A binder for this site on the peptidoglycan-binding protein from Rhodospirillales has to cover exposed aromatic and aliphatic side chains while accommodating the charged ones, mostly acidic, that lie beside them on the same helices.

Target sequence: MNRSLFAAFLAATAFAAPAYAACPTDSMTPDMYFAYVEGIQKTLTEQGFRPGVIDGKIGPNTRSAIRAYQKAAKLPVDGCPTQELLDHINFSQPKVYGPGKR

Starting design, a 71-residue minibinder: QNIRTLIHILFRMKEAFKGNPAEFVRDLYRRYLRAKERGYDPEASEVLEAIAERFKENPGFTEEEMLEIYA

Modelled complex:
Amino acid sequence: MNRSLFAAFLAATAFAAPAYAACPTDSMTPDMYFAYVEGIQKTLTEQGFRPGVIDGKIGPNTRSAIRAYQKAAKLPVDGCPTQELLDHINFSQPKVYGPGKR
Amino acid sequence: QNIRTLIHILFRMKEAFKGNPAEFVRDLYRRYLRAKERGYDPEASEVLEAIAERFKENPGFTEEEMLEIYA
């Protein structure tokens, strides 16, 4: 039984479909992308999802918070920081809150 | 509260358009129309249209002026 082949195959499958690397861009310039990530971090923090530092940089904590929001909101869980995601967080109803809200 | 954060976020996005107010206004209208199509909260999403209308008439319209409208 070749455990290293199965582990390599599973690891490659898990990494070969990183939701972030396959994320659509909405024809955003780098400055716009930075502003959208910052906005997502800010509004997720206010809704209790804990994306970490509000710095406009897509990191592990921000991706985890995006996925937590998407799961709770019953959206596809892809971790992608898109304009559509920001607008969903800001405008959709009913509001979805994370563990930091009561 | 949520409205004040939304206004702040939108004015930060204005800065990211590098002084291209026509494209910023078009982006706000596009997002507003999408929000209407998806049945999102009209009270919150109408802020997009409100900012777009004001910037179309006066690109120098400020975050403080917008916050006073919603105070």

All structures here were computed, and every binding outcome is a prediction drawn from those models rather than a measurement.

At the start, binder helix 1 ran along the target from D31 to E46, and helix 2 faced target Q83, E84 and D87. The following loop and helix 3 gathered around target F91. Each variant was made from, and compared with, the best design so far, called the baseline. Changes always refer to binder residues.

## Variant 1: I9L/R38T

I9 in helix 1 lay against target G39, and R38 in helix 2 formed a salt bridge with target E84. Predicted binding was greatly reduced, and the starting design remained the baseline. No reliable complex emerged. Threonine cannot supply the salt bridge, and leucine may fit differently over the glycine, but either change could have been responsible.

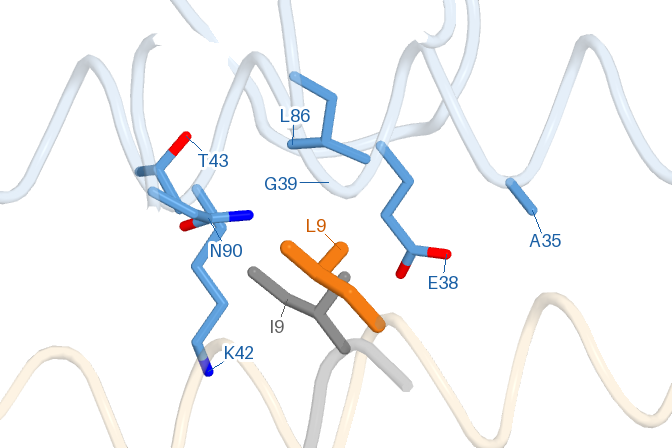
I9L near target G39, K42 and T43, with the old side chain in gray, the new one in orange and target residues in blue. Each close-up shows one of several predicted models, with close polar atoms joined by dashes; the discussion ignores those that don't recur across predictions.

## Variant 2: M13R/L48Y

M13 in helix 1 rested on target Y36 and L86, while L48 in helix 3 touched target F91. The pair was predicted to be very damaging, and the binder's placement became uncertain. Arginine probably brought charge into a nonpolar patch, and tyrosine may have crowded target F91.

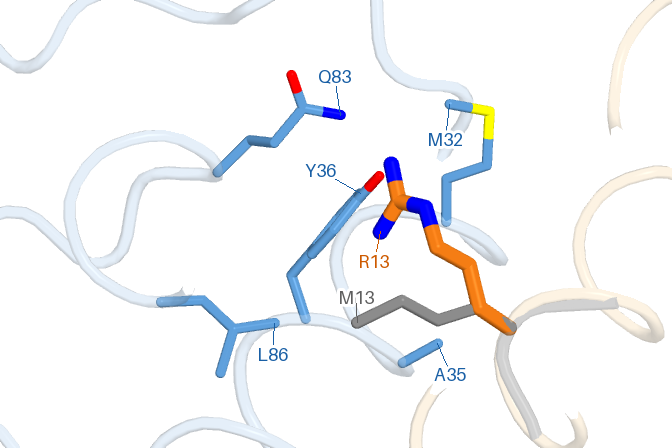
M13R, overlaid on the baseline's pose, near target M32, Y36 and L86.

## Variant 3: F17Y/A44K

F17 at the end of helix 1 contacted target M32, and A44 in helix 3 contacted target F91. Predicted binding was improved, and this variant became the baseline.

Y17 kept the methionine contact and added a hydrogen bond to target Y36. K44 still lay against target F91, although its charge came close to target K95. Elsewhere, binder I9 gained packing with target K42 and binder R31 with target D87, while binder D27 lost its hydrogen bond to target Q83. The tyrosine hydroxyl is an appealing explanation, since it adds a polar partner without giving up the ring, but lysine's long hydrocarbon stem may also have contributed.

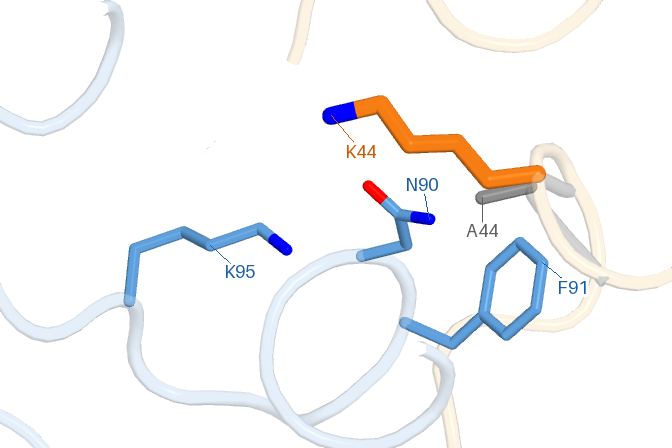
A44K beside target N90, F91 and K95.

## Variant 4: R31S/S45R

R31 in helix 2 hydrogen-bonded to target Y36, touched target Q83 and formed a salt bridge with target D87. S45 in helix 3 sat against target F91. These changes were predicted to be very harmful.

S31 offered only a hydrogen bond to target D87, R45 scarcely reached target F91, and binder R34 lost its salt bridge to target E84. Serine was probably too short to link the target helices as arginine had, and the larger residue at 45 brought no compensating contact.

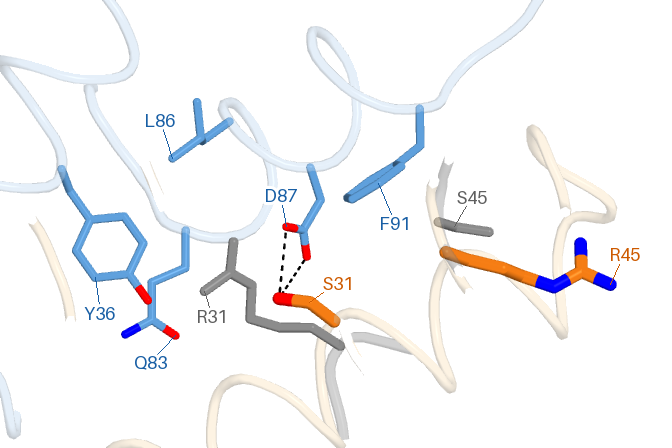
R31S and S45R with target Y36, Q83, D87 and F91.

## Variant 5: T5R/R34Y

T5 in helix 1 hydrogen-bonded to target E46. R34 in helix 2 paired with target E84 and D87 and hydrogen-bonded to target Q83. Predicted binding was sharply reduced, with no dependable arrangement to inspect. Removing a positive charge from between acidic residues is a plausible cause, though arginine may also have been too long for position 5.

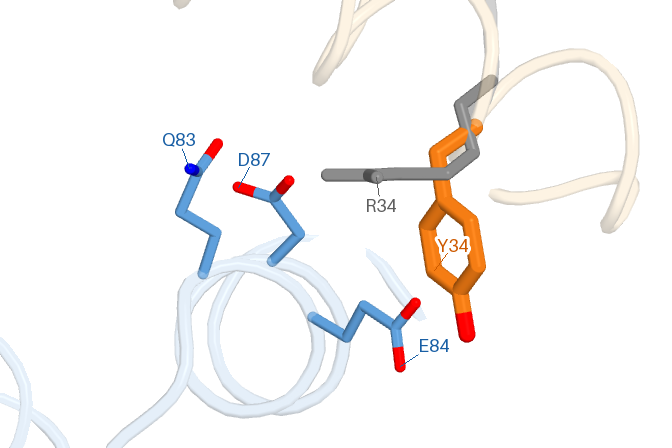
R34Y facing target Q83, E84 and D87.

## Variant 6: R34N/Y40H

R34 engaged target Q83, E84 and D87, while Y40 in the binder's loop lay across target H88, F91 and S92. The combination was predicted to be severely damaging.

N34 had no lasting contact, and H40 shifted to target S92 and Q93. Binder A35 and D41 picked up contact with target F91, but hydrogen bonds from binder R31 to target Y36 and binder D41 to target Q93 disappeared. The smaller side chains apparently could not replace arginine's reach and charge or tyrosine's broad face.

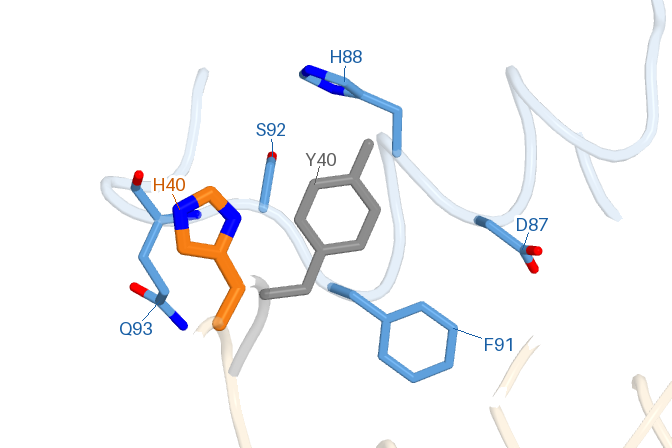
Y40H near target H88, F91, S92 and Q93.

## Variant 7: T5W/Y40W

Tryptophan replaced both T5, the partner of target E46, and Y40, which covered target H88, F91 and S92. Predicted binding was much reduced.

W5 leaned on target K42 and made no hydrogen bond to target E46, while binder I9 lost its own contact with that lysine. W40 kept tyrosine's partners and also reached target D87. The visible losses point toward position 5, although the wider contact at 40 was not necessarily favorable.

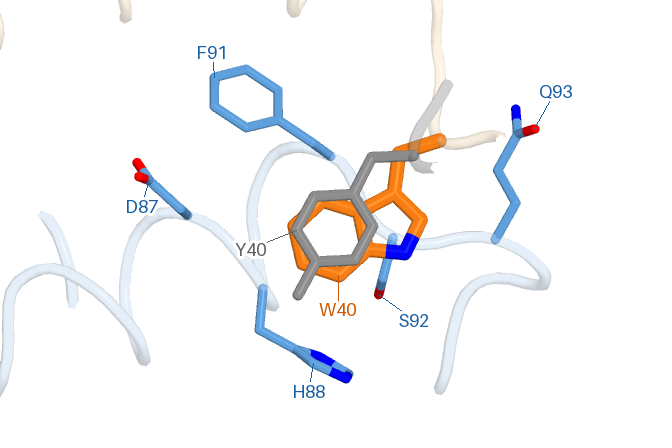
Y40W alongside target D87, H88, F91 and S92.

## Variant 8: Y17E/D27W

Y17 touched target M32 and hydrogen-bonded to target Y36, whereas D27 in helix 2 only grazed target Y36 and Q83. Together the changes were predicted to be highly harmful. The model gave no trustworthy contacts, but glutamate would be a poor substitute for a ring against methionine, and tryptophan may have lacked room.

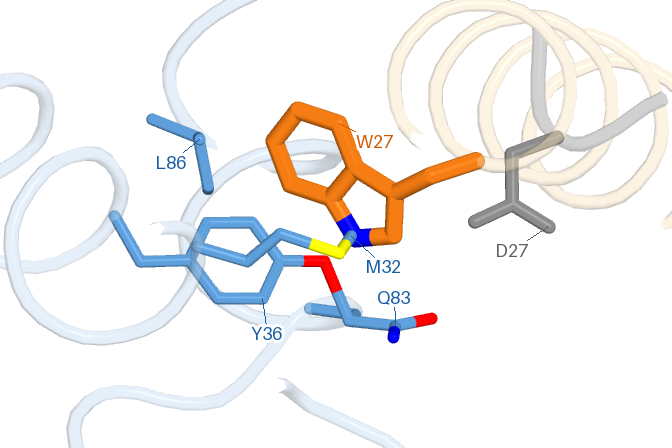
D27W near target M32, Y36 and Q83.

## Variant 9: R31H/K44W

R31 spanned target Y36, Q83 and D87, and K44 rested on target F91 near target K95. Predicted binding was heavily reduced, and the binder found no well-defined position. Any relief of repulsion between the lysines was presumably outweighed by tryptophan's bulk or by having a shorter, mostly neutral histidine at 31.

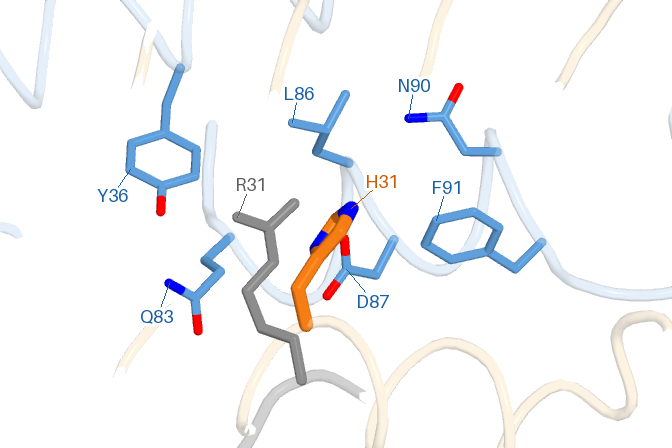
R31H, superimposed on the baseline's pose, with target Y36, Q83 and D87.

## Variant 10: R31E/D41E

R31 formed a salt bridge with target D87. D41 in the loop joined its backbone to that of target F91 through a hydrogen bond and also bonded to target Q93. This pair was predicted to be very damaging, leaving the bound geometry unresolved. Glutamate at 31 would likely repel the target aspartate, and the longer acid at 41 may have disturbed the loop.

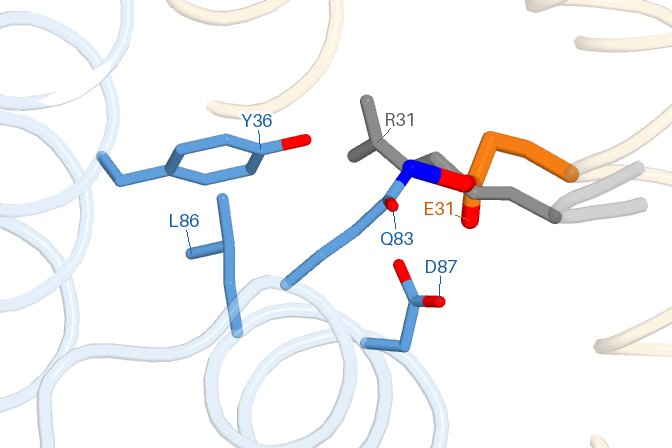
R31E opposite target Y36, Q83 and D87.

## Variant 11: A16D/R38H

A16 in helix 1 nestled against target D31 and M32, and R38 paired with target E84. Predicted binding was greatly reduced. Without a credible complex, the explanation rests on chemistry: aspartate would set one acid against another, while histidine would probably weaken the salt bridge.

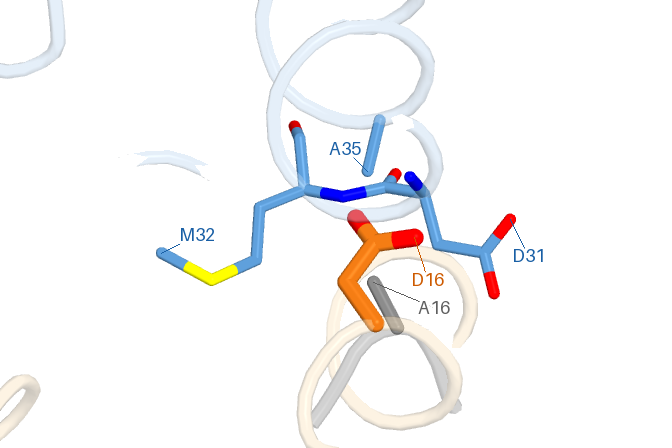
A16D, placed on the baseline's pose, beside target D31, M32 and A35.

## Variant 12: M13W/Y40H

M13 fitted among target A35, Y36 and L86, and Y40 covered target H88, F91 and S92. The changes were predicted to be strongly harmful, and no convincing bound structure resulted. A rigid indole may not fit where flexible methionine did, and histidine would offer the target less surface than tyrosine.

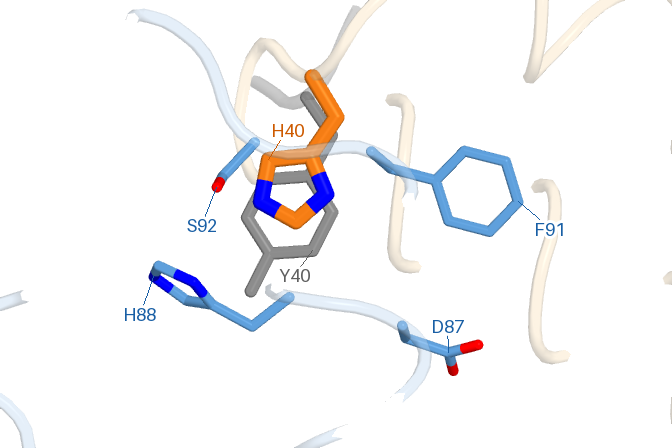
Y40H with target D87, H88, F91 and S92.

## Variant 13: A16E/R34E

Glutamate replaced A16, which touched target D31 and M32, and R34, which bridged target E84 and D87. Predicted binding was severely reduced. The new contacts could not be assigned, but both positions had faced target acids, making charge repulsion a likely cause.

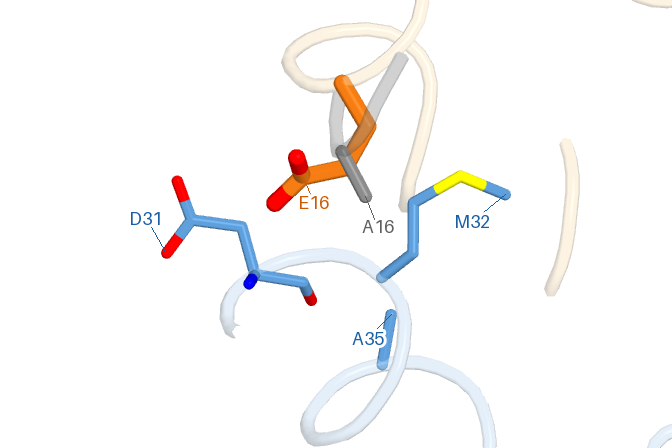
A16E next to target D31, M32 and A35.

## Variant 14: N2V/D41E

N2, near the binder's amino terminus, only brushed target E46, while D41 held the backbone of target F91 and bonded to target Q93. The pair was predicted to be very harmful, and the binding mode was uncertain.

Because N2 contributed so little contact, suspicion falls on D41E, whose extra methylene might upset the loop despite preserving charge. Neither change was tested alone, however.

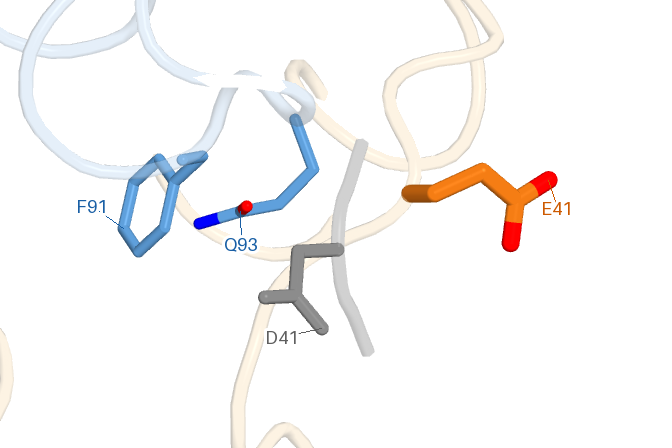
D41E near target F91 and Q93.

## Variant 15: L6I/A71Q

L6 in helix 1 touched target F91, and A71 at the carboxyl terminus had no persistent partner. These changes were predicted to be advantageous and were carried into the new baseline.

I6 contacted target N90 as well as F91, and binder V47 joined the packing around that ring, although binder D41 lost its hydrogen bond to target Q93. Q71 still made no stable contact. Isoleucine's different branching probably improved the nonpolar fit, but an indirect effect of Q71 cannot be excluded.

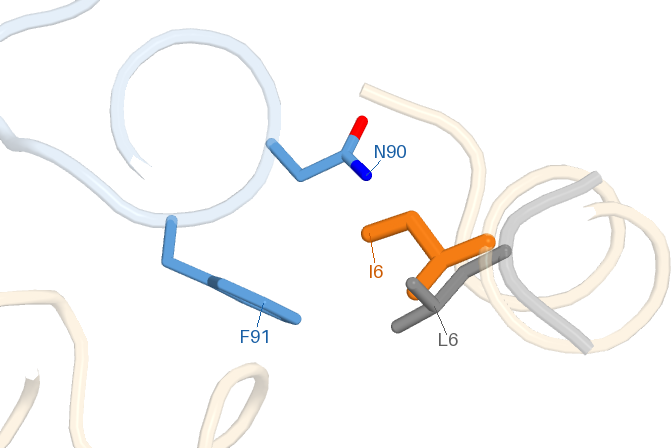
L6I beside target N90 and F91.

## Variant 16: N2S/Y17R

N2 made glancing contact with target E46, and Y17 engaged target M32 and Y36. Against the new baseline, predicted binding was much reduced.

S2 had no regular partner, and R17 still touched target M32 but lacked the hydrogen bond to target Y36. Binder R31 also lost its bond to that tyrosine, and binder R34 its bond to target Q83, although binder D41 regained its bond to target Q93. Arginine at 17 may have unsettled the neighboring polar network.

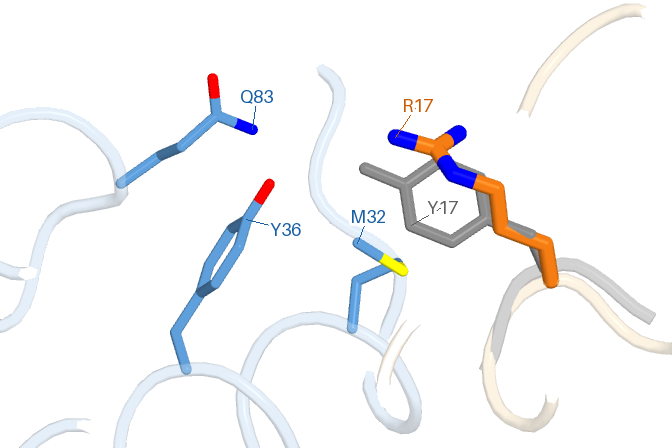
Y17R with target M32, Y36 and Q83.

## Variant 17: I9Q/R31K

I9 lay over target G39 and K42, while R31 connected target Y36, Q83 and D87. The combination was predicted to be highly damaging.

Q9 hydrogen-bonded to target N90 and the backbone of target G39. K31 kept its bonds to target Y36 and D87 but no longer touched target Q83. Binder positions 8 and 9 lost contact with target K42, binder V47 left target F91, and binder R34 lost its hydrogen bond to target Q83. The new polar bonds probably did not repay the lost packing and the cost of removing water from glutamine.

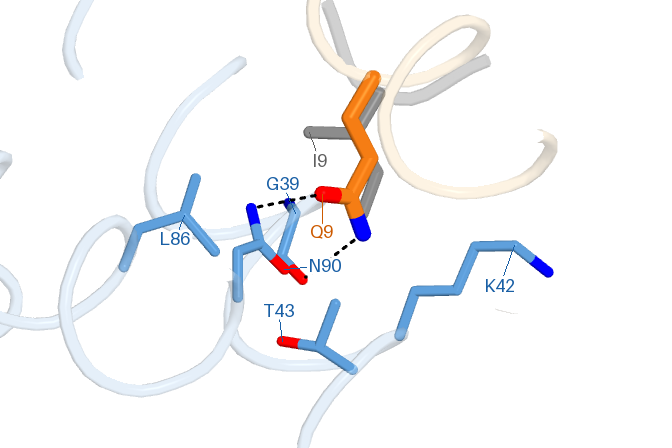
I9Q among target G39, K42 and N90.

## Variant 18: I6Y/D27H

I6 sat against target N90 and F91, and in this baseline D27 hydrogen-bonded to target Q83. Predicted binding was sharply reduced, so the baseline stood. The complex could not be modeled with confidence. Tyrosine may have overfilled the space at 6, and histidine may have broken the bond at 27.

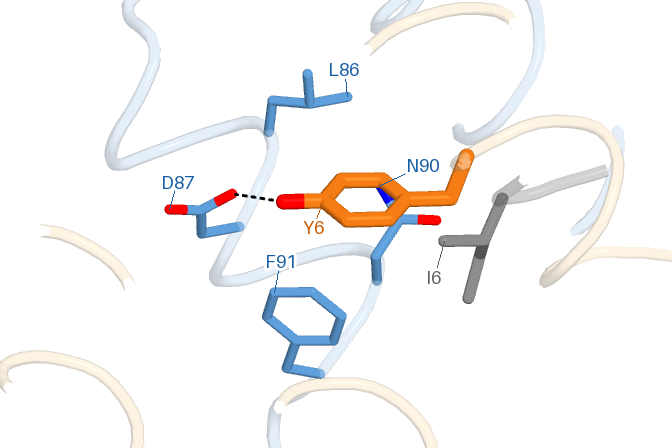
I6Y near target L86, D87, N90 and F91.

## The resulting design and its interface

The best design was variant 15, which carried L6I/F17Y/A44K/A71Q. Its predicted binding was greatly improved over the start, and its interface was modeled with confidence.

Final sequence: QNIRTIIHILFRMKEAYKGNPAEFVRDLYRRYLRAKERGYDPEKSEVLEAIAERFKENPGFTEEEMLEIYQ

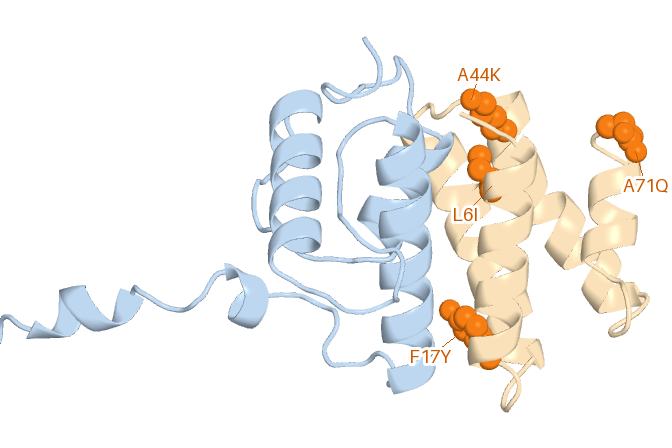
The final complex, with the target in pale blue, the binder in pale orange and side chains that differ from the start as orange spheres.

Because changes came in pairs, preferences at single positions remain inferences. The predictions favor close packing around target F91, supplied by binder I6, Y40, K44, S45, V47 and L48, with aspartate at 41 in the loop that bonds to the target backbone. Along helix 1, they favor threonine at 5 for target E46, isoleucine at 9 over target G39, flexible methionine at 13 and small alanine at 16. Tyrosine at 17 provides both a ring for target M32 and a hydroxyl for target Y36. Binder H8 and R12 met target K42 and E38, respectively, but were never varied.

On helix 2, the predictions favor arginines at 31, 34 and 38, long and positive enough to engage target E84 and D87 and their polar neighbors. They argue against acids at 16, 31 or 34, charged residues at 13 or 17, a polar residue at 9, and large rings at 5, 6, 13 or 27. Even swaps that preserved charge appeared in variants with much poorer predicted binding. Overall, the models favor refinements that add a hydrogen bond or closer packing while leaving the arginine network and the nonpolar contacts intact.